The target was an HU family DNA-binding protein from Mycoplasmatota, and the site was a helical surface with hydrophobic side chains set among polar and charged ones. The binder was a nanobody (VHH). All structures and binding outcomes described here were predicted by computation, and none was measured.

Target sequence: MTKKELIEKITSHSGLDKGTVNQVLESAWFIIREGLIQEEKIPLGPLGSVSVKVRAEKTSHHPITKEVISVAAKRVVKFSPSKHIKEVVDF

Starting nanobody: QVQLQESGGGLVQAGGSLRLSCAVSGISDHDYEVYWYRQAPGKQRELVAIINSYDQTIYADSAKGRFTISRDNTKNTVYLQMDNLKPEDTAVYYCNAFKDYNDYWGQGTQVTVSS

Residues were numbered sequentially along each chain, not by an antibody scheme. In the starting model, the nanobody's CDR1 loop met target Lys3, Glu26 and Arg33, while CDR2 lay along the helix from target Asn22 to Glu34. Each step mutated the current lead, initially the starting nanobody.

## Step 1: Glu33→Tyr

Binder Glu33, in CDR1, formed a salt bridge with target Arg33 while lying near the like-charged target Glu26. With tyrosine there, predicted binding was weaker. No reliable pose emerged, but losing the salt bridge probably cost more than relieving the repulsion gained.

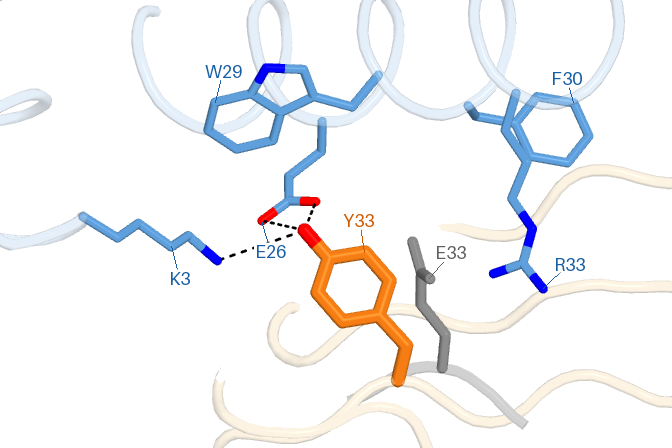
Glu33→Tyr is shown with the old side chain gray, the new one orange, and target residues, including Glu26 and Arg33, blue. Throughout, dashed lines are the polar contacts of just the one model drawn; a bond that most other predictions lack is treated as absent in the text.

## Step 2: Tyr35→Trp and Tyr54→Gln

Binder Tyr35 (CDR1) hydrogen-bonded to target Arg33, while binder Tyr54 (CDR2) hydrogen-bonded to target Asn22 and rested against Gln23 and Glu26. The double mutant came out behind in the prediction and could not be placed with confidence. Either mutation could have been responsible.

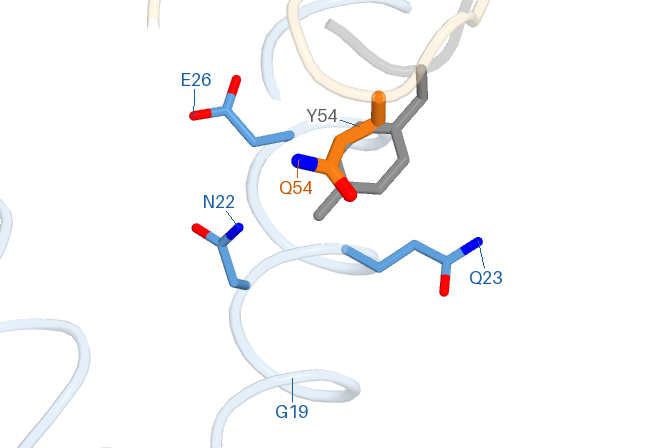
Tyr54→Gln is shown with target Gly19, Asn22, Gln23 and Glu26.

## Step 3: Asp31→Glu

This mutation lengthened binder Asp31, a CDR1 residue paired with target Lys3 and close to target Glu26. Computed binding was essentially unchanged, and the mutation was not kept. Glutamate lost the salt bridge and only grazed target Asn22, suggesting that the original attraction and repulsion together contributed little.

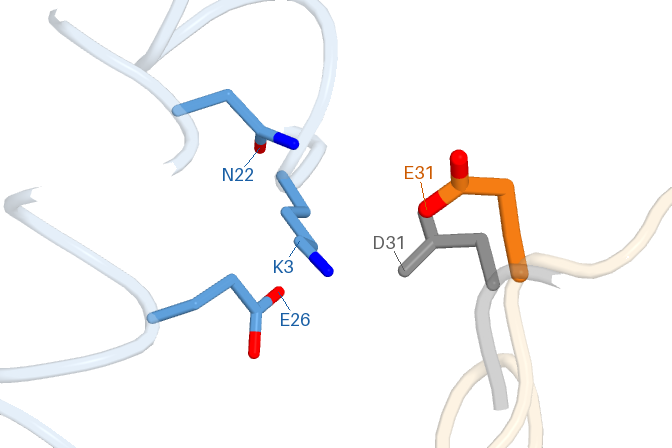
Asp31→Glu appears beside target Lys3, Asn22 and Glu26.

## Step 4: Tyr54→Leu and Gln56→Leu

Leucines replaced two CDR2 residues: Tyr54, hydrogen-bonded to target Asn22, and Gln56, which hydrogen-bonded to target Ser27 and leaned on Phe30. The calculation disfavored the pair and gave no dependable pose. Loss of the tyrosine's contacts was one plausible cause, although the two effects could not be separated.

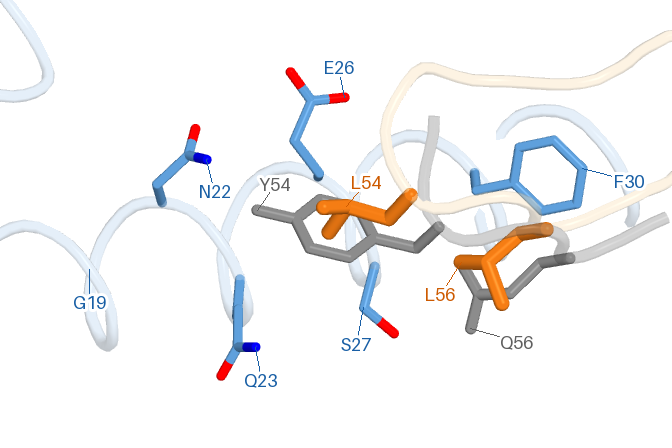
Tyr54→Leu and Gln56→Leu are shown with target Asn22, Gln23, Glu26, Ser27 and Phe30.

## Step 5: Ile58→Trp

Binder Ile58, in CDR2, lay against target Phe30 and Glu34. The tryptophan variant scored above the starting nanobody and became the current lead. Trp58 kept both contacts and reached target Ile37, while binder Tyr35 and Ile50 gained packing against target Arg33. The broad indole ring probably covered this largely hydrophobic patch more completely.

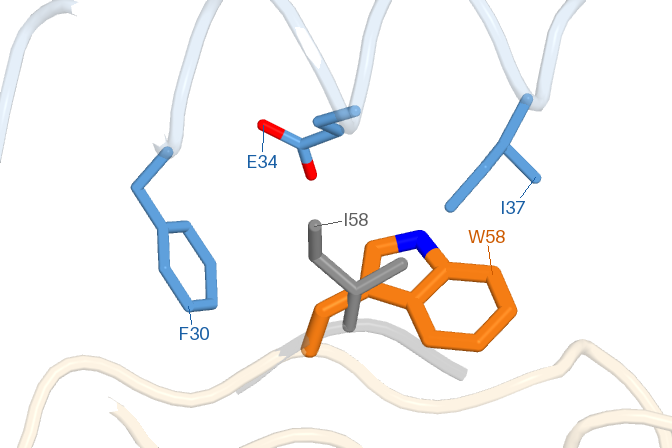
Ile58→Trp is shown against target Phe30, Glu34 and Ile37.

## Step 6: Trp58→Leu

The new binder Trp58, spanning target Phe30, Glu34 and Ile37, was exchanged for leucine. Computed binding went down sharply. The pose was uncertain, but with both leucine and isoleucine behind tryptophan, the position appeared to reward a large, flat surface beyond hydrophobicity alone.

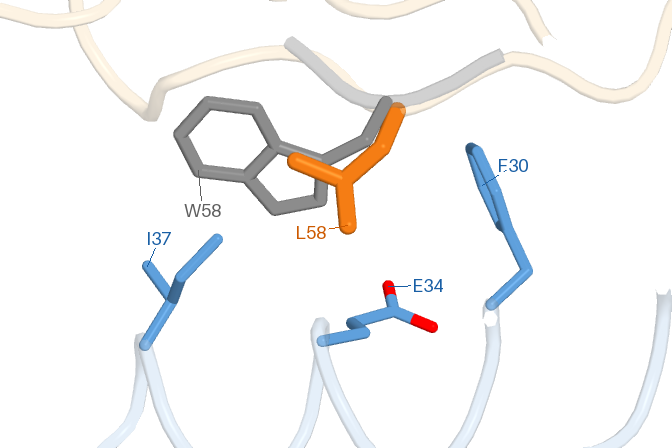
Trp58→Leu is shown against target Phe30, Glu34 and Ile37.

## Step 7: Asn52→Val

Valine replaced binder Asn52, a CDR2 residue touching target Phe30. The variant came out far behind in the prediction, with no trustworthy pose. Although valine might seem a natural partner for phenylalanine, its branching near the backbone may have fitted poorly, or the asparagine amide may have supported the loop's shape.

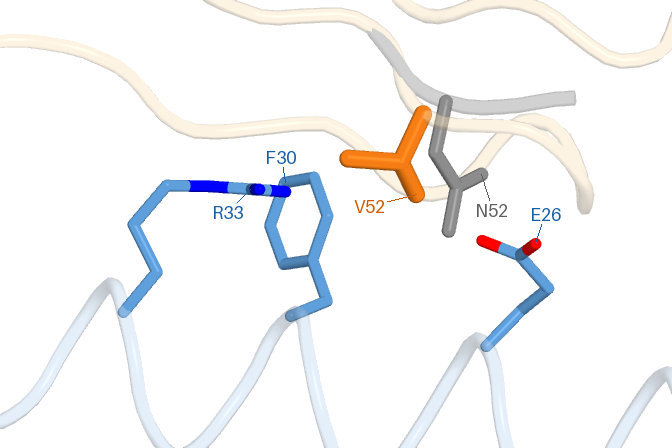
Asn52→Val, laid onto the earlier design's pose, is shown with target Glu26, Phe30 and Arg33.

## Step 8: Ile50→Ala

Binder Ile50, in CDR2, contacted target Phe30 and Arg33. Trimming it to alanine made predicted binding much weaker and left the complex poorly defined. A lone methyl group probably could not fill the space beside those two side chains.

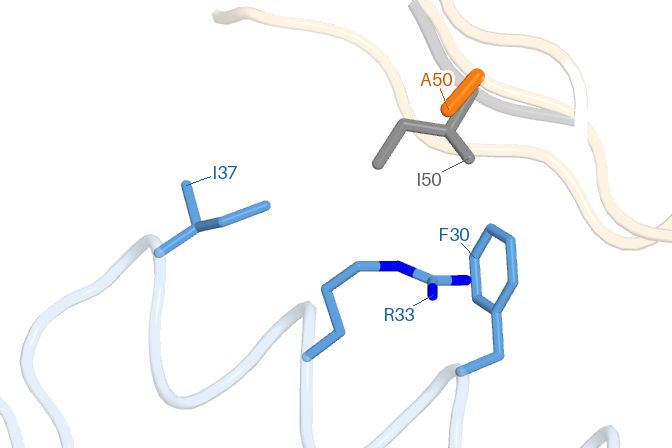
Ile50→Ala, laid onto the earlier design's pose, is shown with target Phe30, Arg33 and Ile37.

## Step 9: Tyr54→Gly

This mutation removed the side chain of binder Tyr54, which lay across target Asn22, Gln23 and Glu26 and hydrogen-bonded to the first. The variant scored below the current lead. Glycine made no lasting contact, and binder Ile50 lost its packing against target Phe30, so added flexibility may have compounded the loss of the ring.

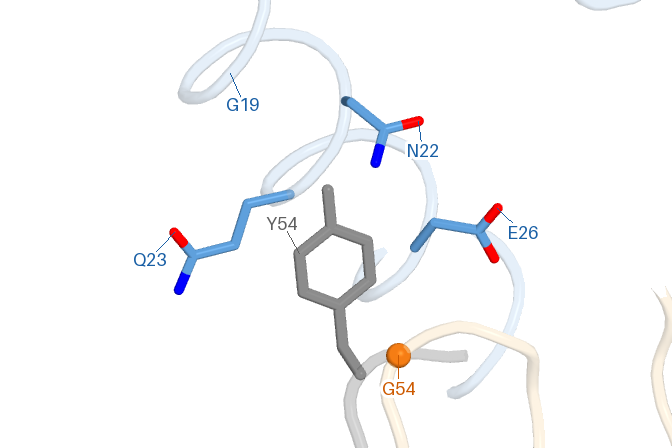
Tyr54→Gly appears beside target Gly19, Asn22, Gln23 and Glu26.

## Step 10: Tyr54→His

The same binder tyrosine, over target Asn22, Gln23 and Glu26, was changed to histidine. This was disfavored by the calculation. Histidine still met target Gln23 and Glu26 but lost both the packing and the hydrogen bond with Asn22, suggesting that tyrosine's reach and hydroxyl mattered.

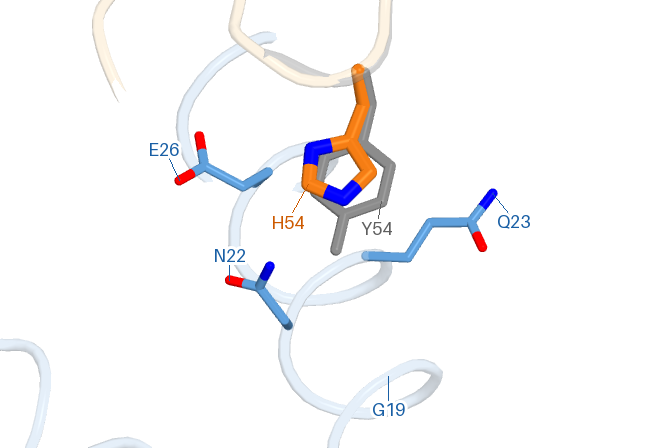
Tyr54→His appears beside target Gly19, Asn22, Gln23 and Glu26.

## Step 11: Tyr35→Trp

Binder Tyr35, now both packed against and hydrogen-bonded to target Arg33, was mutated alone. Predicted binding was far weaker, and no convincing pose was found. Tryptophan lacks the phenolic hydroxyl and may also have been too bulky beside the arginine.

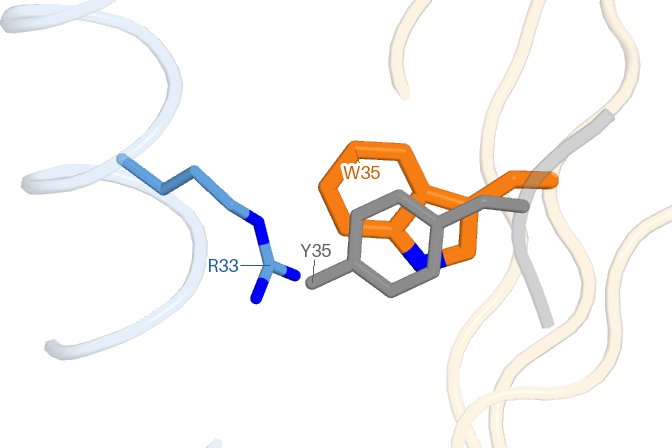
Tyr35→Trp is shown with target Arg33.

## Step 12: Gln56→Met

Binder Gln56 lay against target Ser27 and Phe30, with a hydrogen bond to the serine. With methionine, computed binding went up, and Met56 joined Trp58 in the current lead. The hydrogen bond disappeared while both packing contacts remained. A flexible, nonpolar chain probably suited the phenyl ring better and cost less to remove from water than an amide.

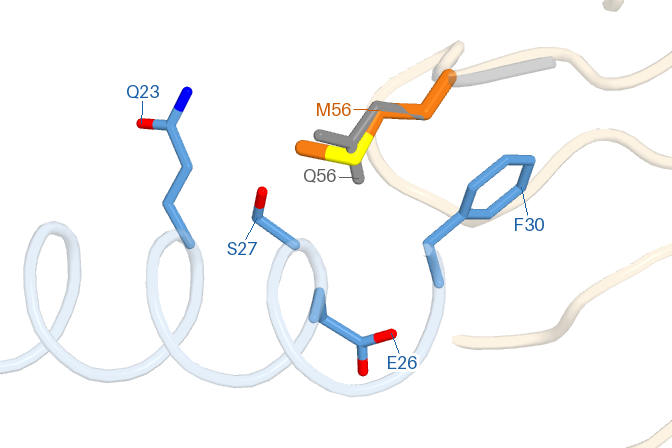
Gln56→Met is shown with target Gln23, Glu26, Ser27 and Phe30.

## Step 13: Asn52→Phe and Trp58→Asn

Binder Asn52 and Trp58 both touched target Phe30, and the tryptophan also covered target Glu34 and Ile37. The double mutant scored far below the current lead and could not be positioned reliably. Losing the indole was a likely cause, given step 6, though crowding by the new phenylalanine could also have contributed.

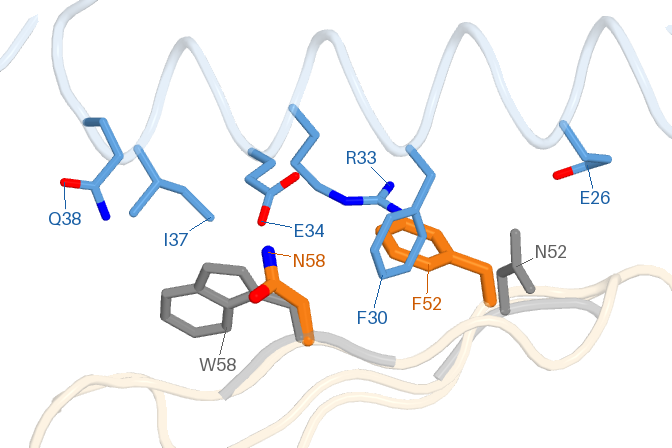
Asn52→Phe and Trp58→Asn, laid onto the earlier design's pose, are shown with target Phe30, Arg33, Glu34 and Ile37.

## Step 14: Asn102→Asp

Binder Asn102, in CDR3, had no persistent contact with the target. Aspartate came out about level in the prediction and was not carried forward. It also stayed clear of the target, presumably leaving its charge little to act on.

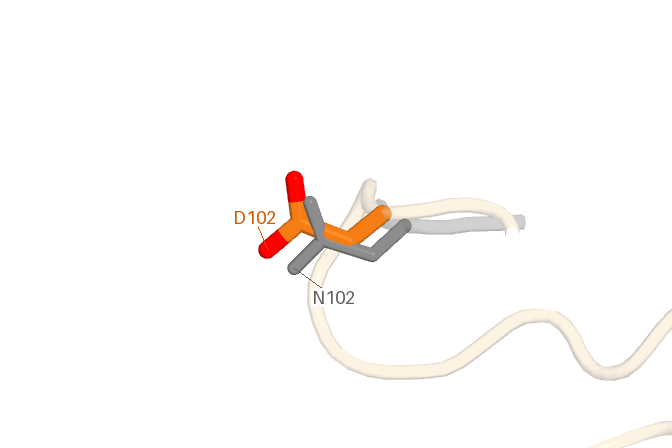
Asn102→Asp is shown with no target residue near enough to draw.

## Step 15: Glu33→Gly

Glycine replaced binder Glu33, which was still paired with target Arg33 and near target Glu26. The calculation strongly disfavored the mutation, and the pose was unresolved. As with tyrosine in step 1, removing the carboxylate seemed costly, and glycine may also have loosened the backbone.

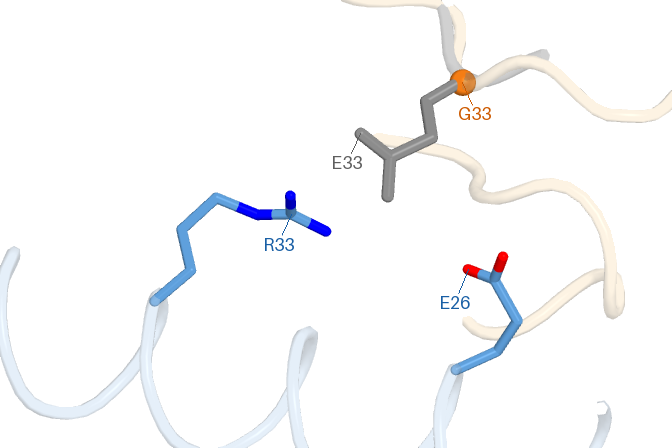
Glu33→Gly, laid onto the earlier design's pose, is shown with target Glu26 and Arg33.

## Step 16: Tyr54→Gly with Met56 present

Binder Tyr54, still contacting target Asn22, Gln23 and Glu26, was changed to glycine in the newer lead. Computed binding went down. Glycine again held no stable contact, so the nearby methionine apparently could not make up for the missing ring.

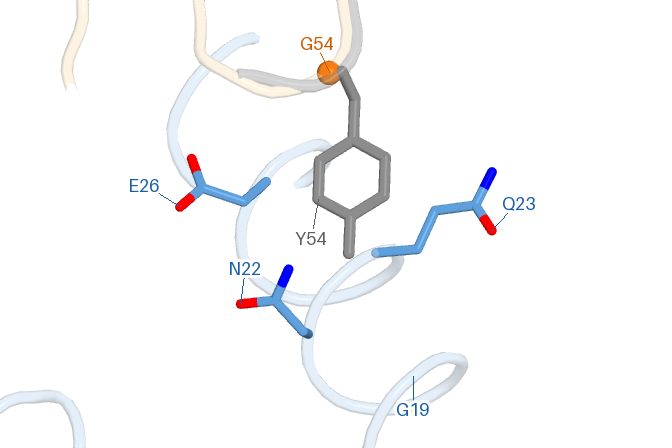
Tyr54→Gly is shown with target Gly19, Asn22, Gln23 and Glu26.

## Step 17: Glu33→Asp and Tyr101→Glu

Binder Glu33 formed the salt bridge to target Arg33, whereas binder Tyr101, in CDR3, had no consistent target contact. The double mutant came out ahead in the prediction and became the current lead. Binder Asp33 kept the salt bridge and remained near target Glu26, and Glu101 gained no regular partner. The contacts therefore did not explain the gain, and neither mutation could be credited alone.

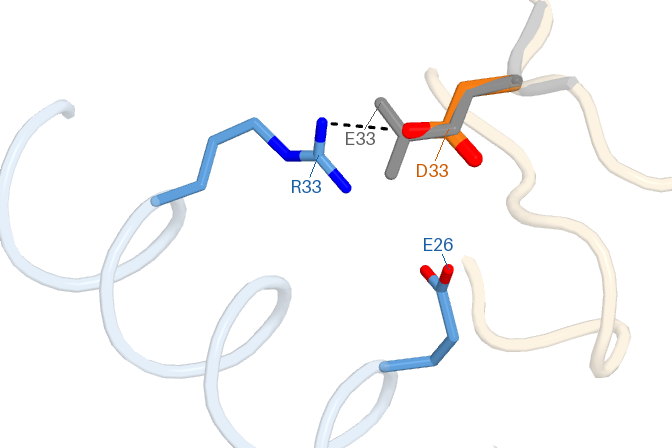
Glu33→Asp appears beside target Glu26 and Arg33.

## Step 18: Thr57→Arg

Binder Thr57, in CDR2, only brushed target Phe30 and Glu34. Arginine left predicted binding about the same and was not retained. Its contacts were equally marginal, perhaps because the side chain pointed away from the interface.

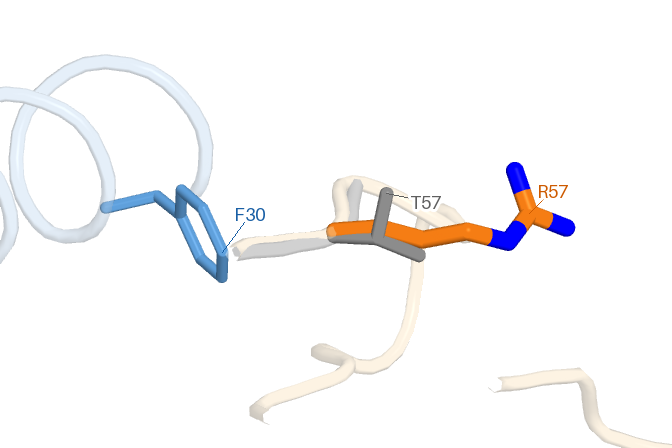
Thr57→Arg is shown with target Phe30.

## The final design

The best design was the lead from step 17, carrying Glu33→Asp, Gln56→Met, Ile58→Trp and Tyr101→Glu. It scored far above the starting nanobody, and its interface was predicted with moderate confidence.

Final nanobody: QVQLQESGGGLVQAGGSLRLSCAVSGISDHDYDVYWYRQAPGKQRELVAIINSYDMTWYADSAKGRFTISRDNTKNTVYLQMDNLKPEDTAVYYCNAFKDENDYWGQGTQVTVSS

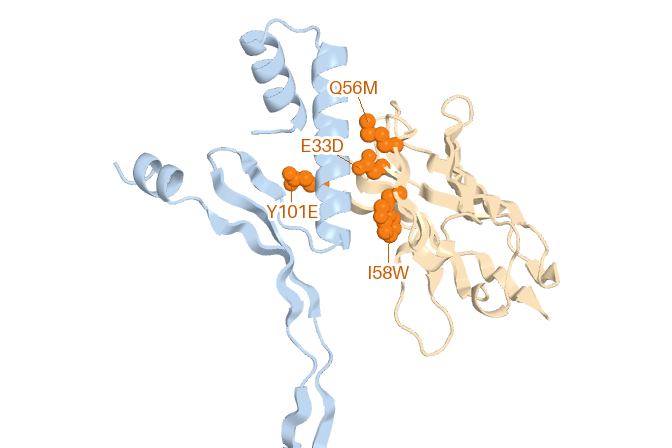
The whole final complex is shown with the target pale blue, the binder pale orange, and side chains that differ from the start as orange spheres.

The predictions favored a binder that surrounded target Phe30 and Arg33. Around the phenylalanine, they preferred a large aromatic at binder position 58 that reached target Ile37, flexible nonpolar methionine at 56, isoleucine's bulk at 50 and asparagine at 52. The arginine was best met by an acidic side chain at binder position 33 and a hydrogen-bonding tyrosine at 35. Farther along the helix, binder Tyr54 supplied both a ring for packing and a hydrogen bond to target Asn22.

The calculations disfavored removing the charge at binder position 33, shrinking 50, 54 or 58, enlarging 35 to tryptophan, and placing valine at 52. The mutations tried at binder positions 31, 57 and 102 made little predicted difference.